User: A lone histidine sits on a loop beside the helices that form this site on a Streptomyces PucR family transcriptional regulator. I want to examine a nanobody against it.

Target, possibly a single domain: MRAVEQLGTLAELLAGVPPEVRGVFGARTLGALGDGMLRETLEVFLANNCSWARTAEALHLHVNTVHYRIERVQVLTGRDLSRLDHKLDLYAALRCL

Starting nanobody: EVQLVESGGGQVETGGSLRLSCQASGSTSRLRLMAWFRQRPGKEREFVATIRMRNNSITYGSSVKGRFTISRDNAKSTVYLQMNSLKPEDTAVYYCYAVRLVEPSWGQGTQVTVSS

Folding the sequences together gives this model.
């Protein structure tokens, strides 16, 4: 029996979702975004609390390059990274892979 | 989650060398990058070096390029920073940094002191 009181984080909540359901959610939400430089940039961006400067620093890229890549992510996923709910969808999808 | 433990800091004379290690433990699959940052006395934290796990691309900060070398040991989930030709201005706390999925991790830092 799975202990519900272990559900203190989003990662823990998602671990309780069946693998096939997580897979469908991840694939649908990420859309055409493959596992390349755009996904790398998205993951670092989210990891740095959507800070342009800290993302550019961590990847050692010009901030304009980070902006361009995030714009491409938005096109490929259909998500708007200025919206909290869309950030959460992408964050959760990445943790479902 | 990933925990990072730095080692190899210490005191060394100008012109000397040190090798820092950062061992990642916990869930180390799916690391996106590992990096070194440093904070010199009275200064903001600054970028030192990064290695991207996707393609092993390496980038250095301009102040350390040619003197420092970042490398990795995939079998041990460890990243190294070889620091040669050290100068007093390299005195700093050196921090290991990693991103796994969308989660950042920082080490506690290791002091490097370069004496004249």
């Amino acid at each position: 029996m799975r202990a519900v009181e272990q559900l203190g984080t989003l990662a823990e909540l998602l671990a309780g979702v069946p693998p096939e359901v997580r897979g469908v959610f991840g694939a649908r939400t990420l859309g055409a975004l493959g596992d390349g430089m755009l996904r790398e940039t998205l993951e670092v961006f989210l990891a740095n609390n959507c800070s342009w400067a800290r993302t550019a620093e961590a990847l050692h890229l010009h901030v304009n390059t980070v902006h361009y890549r995030i714009e491409r992510v938005q096109v490929l996923t259909g998500r708007d990274l200025s919206r909290l709910d869309h950030k959460l969808d992408l964050y959760a999808a990445l943790r479902c892979l | 989650e990933v925990q990072l433990v730095e080692s190899g800091g210490g005191q060394v004379e100008t012109g000397g060398s040190l090798r820092l290690s950062c061992q990642a433990s916990g869930s180390t699959s799916r690391l996106r990058l590992m990096a070194w940052f440093r904070q010199r006395p009275g200064k903001e934290r600054e970028f030192v070096a990064t290695i991207r796990m996707r393609n092993n691309s390496i980038t250095y900060g301009s102040s350390v390029k040619g003197r420092f070398t970042i490398s990795r040991d995939n079998a041990k989930s460890t990243v190294y920073l070889q620091m040669n030709s050290l100068k007093p201005e390299d005195t700093a706390v050196y921090y290991c940094y990693a991103v796994r999925l969308v989660e950042p991790s920082w080490g506690q830092g290791t002091q490097v002191t370069v004496s004249s």

Model: All structures and binding effects here are inferred by computation rather than observed. Numbering runs sequentially along each chain, without an antibody scheme. Each mutant is compared with the current lead, initially your starting nanobody.

User: Is L101K predicted to be beneficial, detrimental or neutral?

Model: Detrimental. Leu101 in CDR3 only grazes the target's Glu43 and Leu94. The lysine mutant cannot be placed reliably, so contacts don't explain the loss.

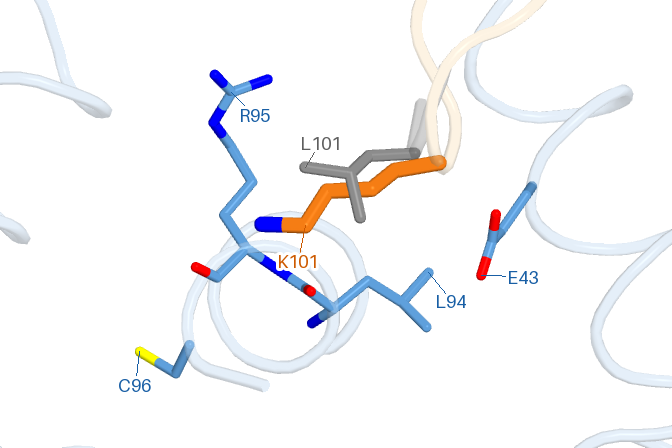
L101K overlaid on the earlier pose near target Glu43, Leu94 and Arg95, with the old side chain gray, the new orange and target residues blue. These views use one predicted model apiece and draw its polar contacts as dashes; the discussion ignores those that don't recur across predictions.

User: Should I prioritize R32Y?

Model: No, predicted binding falls sharply. Arg32 in CDR1 forms salt bridges with the target's Asp35 and Glu43. The mutant's pose is uncertain, but neutral tyrosine presumably cannot replace that charge pairing.

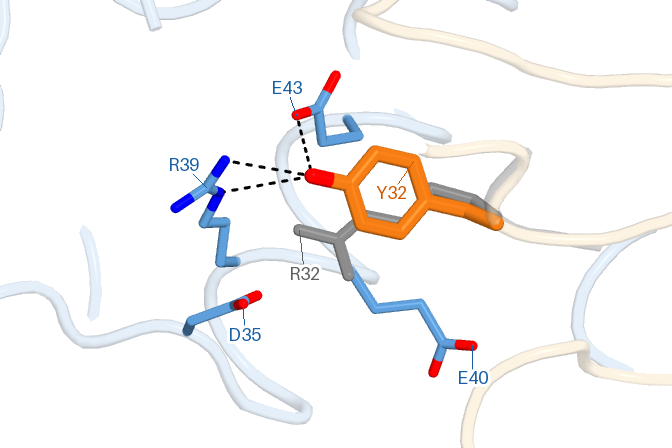
R32Y with target Asp35, Arg39, Glu40 and Glu43.

User: Which way does L101E move binding?

Model: Steeply downward in the predictions, again without a dependable pose. Both charges fare worse than leucine, suggesting a preference for a nonpolar residue despite its light contact.

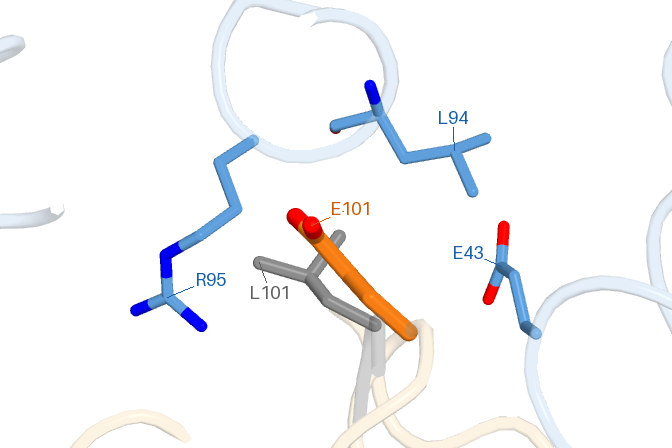
L101E overlaid on the earlier pose near target Glu43, Leu94 and Arg95.

User: Does R30D impair binding?

Model: Yes, it is predicted to. Arg30 in CDR1 rests against the target's Leu97 and hydrogen-bonds to its backbone. Short, acidic aspartate probably cannot do likewise, though the mutant's placement is unresolved.

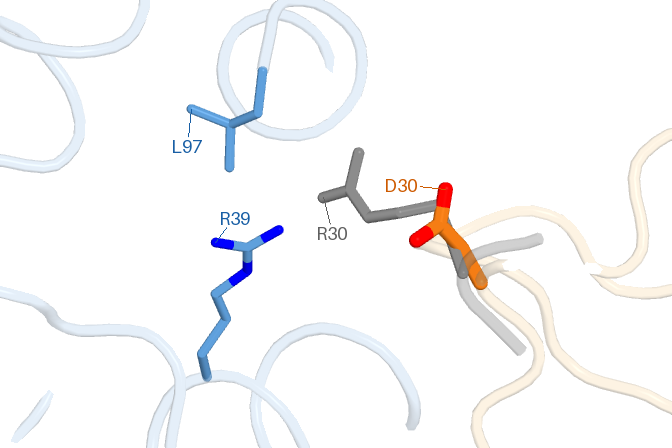
R30D with target Arg39 and Leu97.

User: How would you label R52M?

Model: Strongly beneficial, as computed. Arg52 in CDR2 forms a salt bridge with the target's Glu40 and a hydrogen bond to the Leu59 backbone. Methionine gives up both and nestles against those same residues. A flexible nonpolar chain may suit this spot better, particularly as the nanobody's Arg54 already pairs with Glu40. This becomes the current lead.

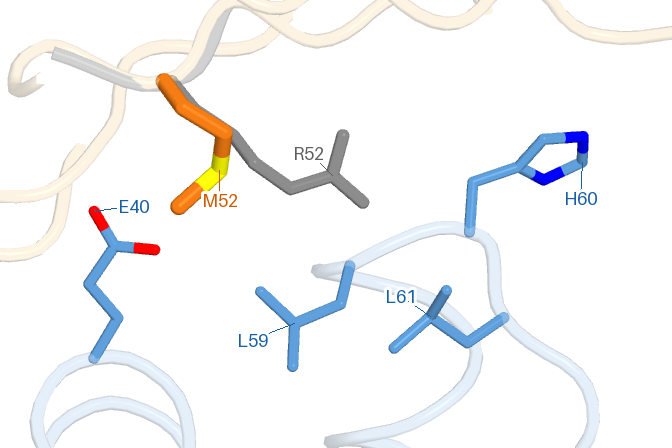
R52M with target Glu40, Leu59 and His60.

User: Does P104A deserve priority?

Model: Yes, expected binding rises, and the substitution is kept. Proline and alanine at this CDR3 position both touch the target's Ala47, while the nanobody's Tyr97 regains a contact with target Ala58 that was lost with R52M. A smaller, less rigid residue may let the loop settle.

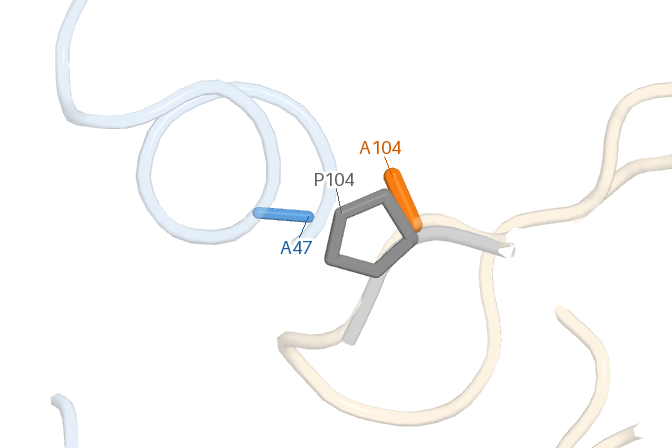
P104A with target Ala47.

User: What is the direction of change for T50N?

Model: Upward: modelled binding improves, so Asn50 joins the current lead. Both threonine and asparagine at this CDR2 position hydrogen-bond to the backbone of target Ala58. The amide might offer better geometry, but the contacts alone don't explain the gain.

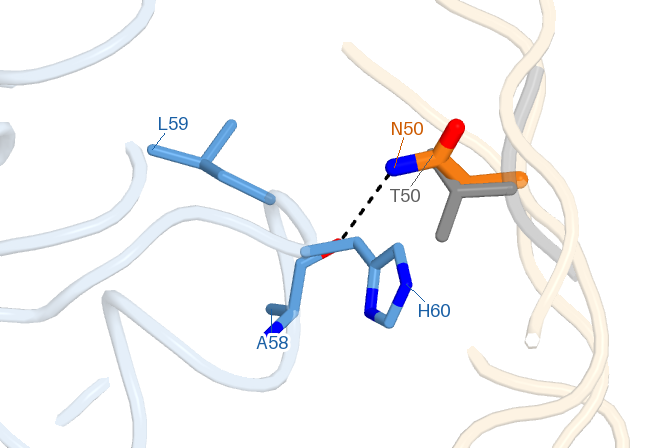
T50N with target Ala58, Leu59 and His60.

User: Is binding impaired by A104W?

Model: Yes, severely, according to the prediction. Tryptophan keeps alanine's contact with target Ala47 and even adds a hydrogen bond to its backbone. Since alanine also beats proline, I infer that bulk is poorly accommodated here.

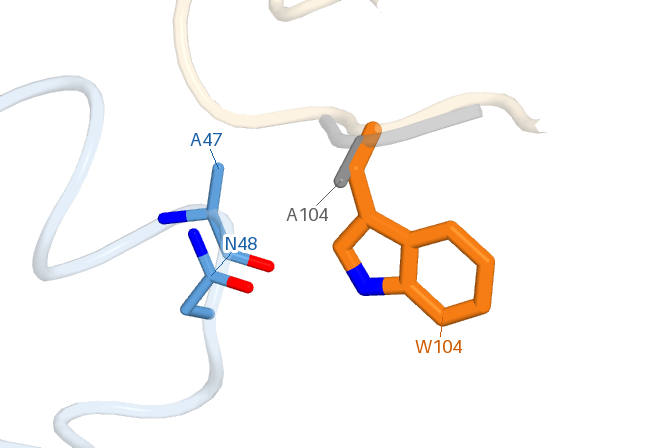
A104W with target Ala47 and Asn48.

User: Which label fits R54Y?

Model: Highly detrimental in the model. Like Arg54 in CDR2, tyrosine lies against the target's Gly36 and Glu40, but it cannot form the salt bridge to Glu40. With Arg52 already replaced, that charge pair is probably hard to spare.

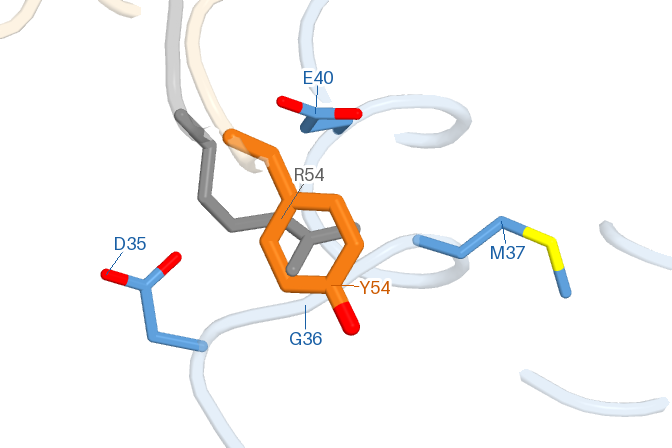
R54Y with target Asp35, Gly36, Met37 and Glu40.

User: Should V102A be a priority?

Model: There is no particular reason; predicted binding is about unchanged. Val102 in CDR3 sits among the target's Glu43, Leu46, Tyr91, Leu94 and Arg95. Alanine loses touch with Leu94 and Arg95, but its backbone hydrogen-bonds to Glu43 and Ala47, which may compensate. The current lead keeps valine.

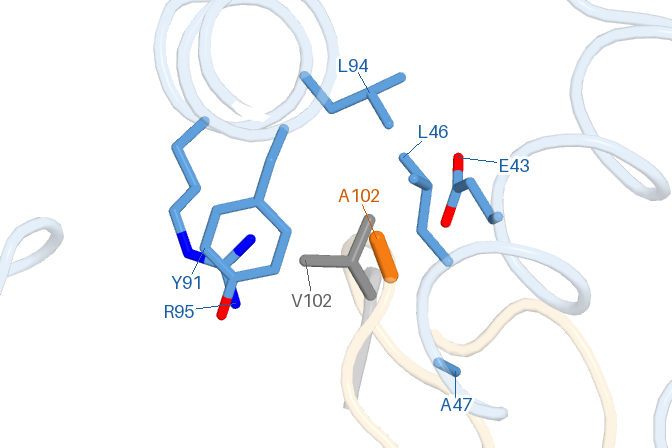
V102A with target Glu43, Leu46, Ala47 and Tyr91.

User: Where does N50G take binding?

Model: Far downward, as modelled. Glycine has no side chain to bond with the backbone of target Ala58 and makes no lasting contact. The nanobody's Arg30 also loses a hydrogen bond, which in the current lead goes to the backbone of target Leu94.

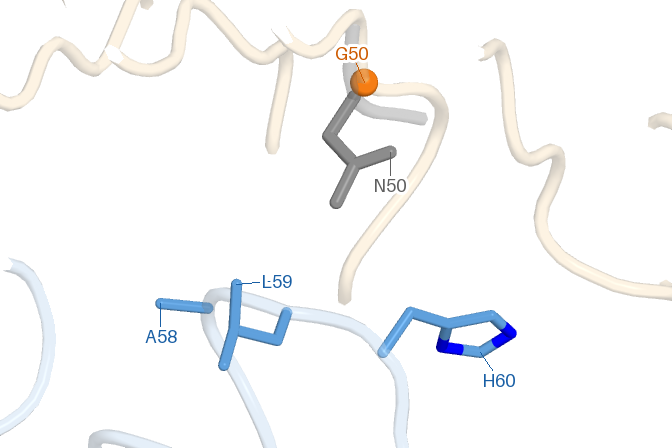
N50G with target Ala58, Leu59 and His60.

User: Does V102T harm binding?

Model: No, computed binding stays roughly intact. Threonine, similar in shape to valine, still meets the target's Leu46, Tyr91 and Leu94, dropping Glu43 and hydrogen-bonding to Arg95. A hydroxyl seems tolerated but brings no clear gain, so valine stays.

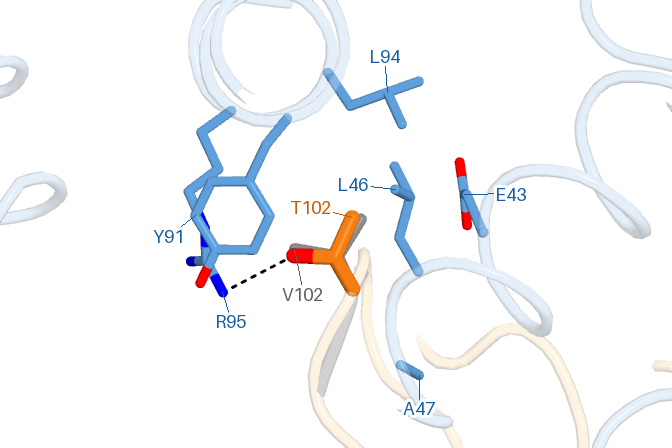
V102T with target Leu46, Tyr91, Leu94 and Arg95.

User: Is V102W beneficial, detrimental or neutral?

Model: Detrimental, by prediction. Tryptophan retains the target's Tyr91 and Arg95 but loses Glu43, Leu46 and Leu94. The ring is probably too large for the niche that takes valine, alanine or threonine.

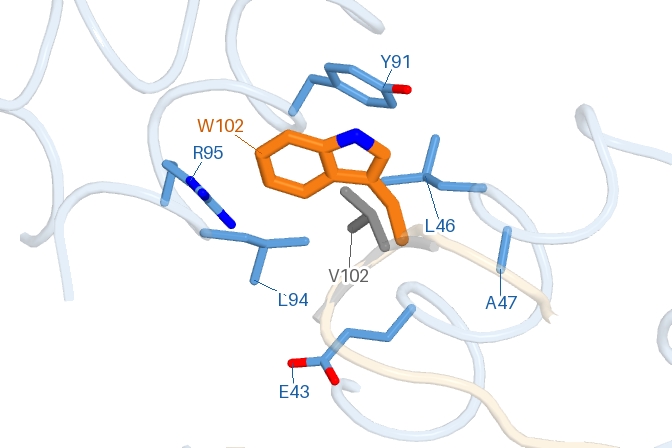
V102W with target Glu43, Leu46, Tyr91, Leu94 and Arg95.

User: Would you prioritize M52W?

Model: No, expected binding falls. Tryptophan keeps methionine's contacts with the target's Glu40 and Leu59 and reaches Val44 too, yet the nanobody's Arg30 loses its bond to target Leu94. The rigid ring may shift the fit where methionine adapts.

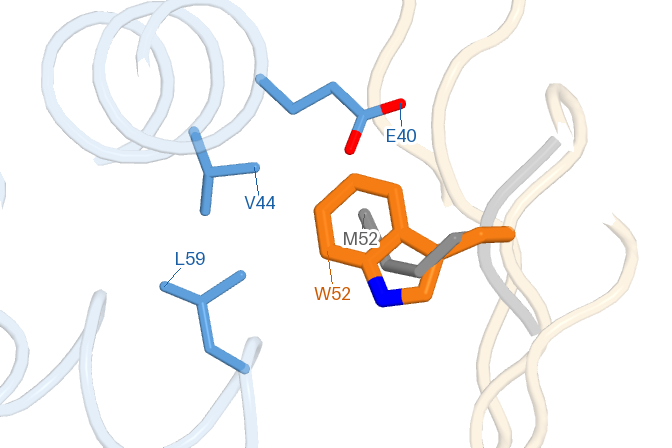
M52W with target Glu40, Val44 and Leu59.

User: In which direction does N50V change binding?

Model: Sharply downward in the model. Valine only brushes target Ala58 and cannot hydrogen-bond to it. Threonine and asparagine make that bond, whereas glycine and valine don't, which points to a need for a polar side chain.

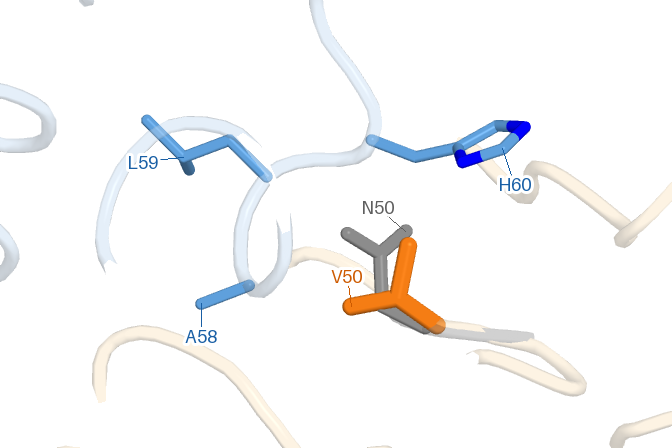
N50V with target Ala58, Leu59 and His60.

User: Does Y97T weaken binding?

Model: Yes, the predicted loss is large. Tyr97, at the base of CDR3, hydrogen-bonds to the target's Asn48 and leans on Ala58. Threonine holds neither, probably because it is too short, and the nanobody's Ala104 also parts from target Ala47.

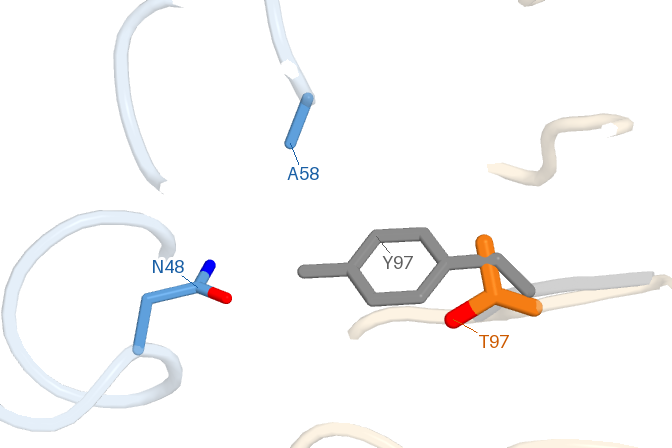
Y97T with target Asn48 and Ala58.

User: Which design comes out best overall?

Model: The one carrying R52M, P104A and T50N. It is predicted to bind far better than the start, with a confidently modelled interface.

Final nanobody: EVQLVESGGGQVETGGSLRLSCQASGSTSRLRLMAWFRQRPGKEREFVANIMMRNNSITYGSSVKGRFTISRDNAKSTVYLQMNSLKPEDTAVYYCYAVRLVEASWGQGTQVTVSS

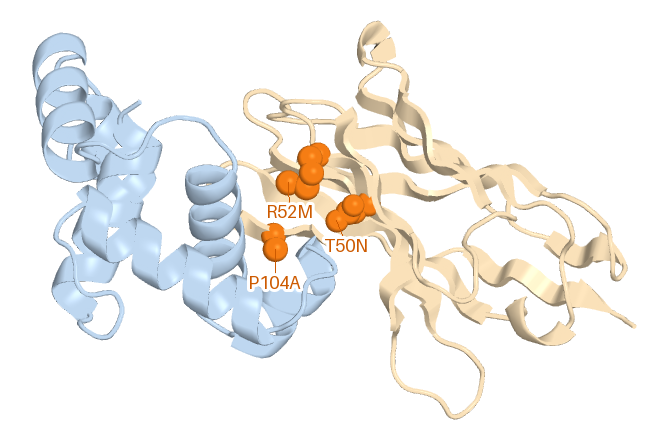
The final complex, with the target pale blue, the nanobody pale orange and the side chains from T50N, R52M and P104A as orange spheres.

User: What does this target want from a binder?

Model: The predictions favor arginines at nanobody positions 32 and 54, facing the target's acidic Asp35, Glu40 and Glu43, and Arg30 reaching the backbone around target Leu94. They favor a hydrogen-bonding side chain at 50, with asparagine the best tried, and flexible, nonpolar methionine at 52 against target Leu59. In CDR3, they prefer tyrosine at 97 to reach target Asn48, leucine at 101, a compact residue at 102 and alanine at 104.

The nanobody's Phe47 and Thr59 cover the target's His60, its Phe37 meets Glu57, its Val99 meets Val44 and Ala47, and its Glu103 pairs with Arg95, though no mutant tests these positions.

The predictions argue against charge at 101, aspartate at 30, tyrosine in place of Arg32 or Arg54, a shortened side chain at 97, loss of the hydrogen bond at 50, and tryptophan at 52, 102 or 104, even where it adds a contact.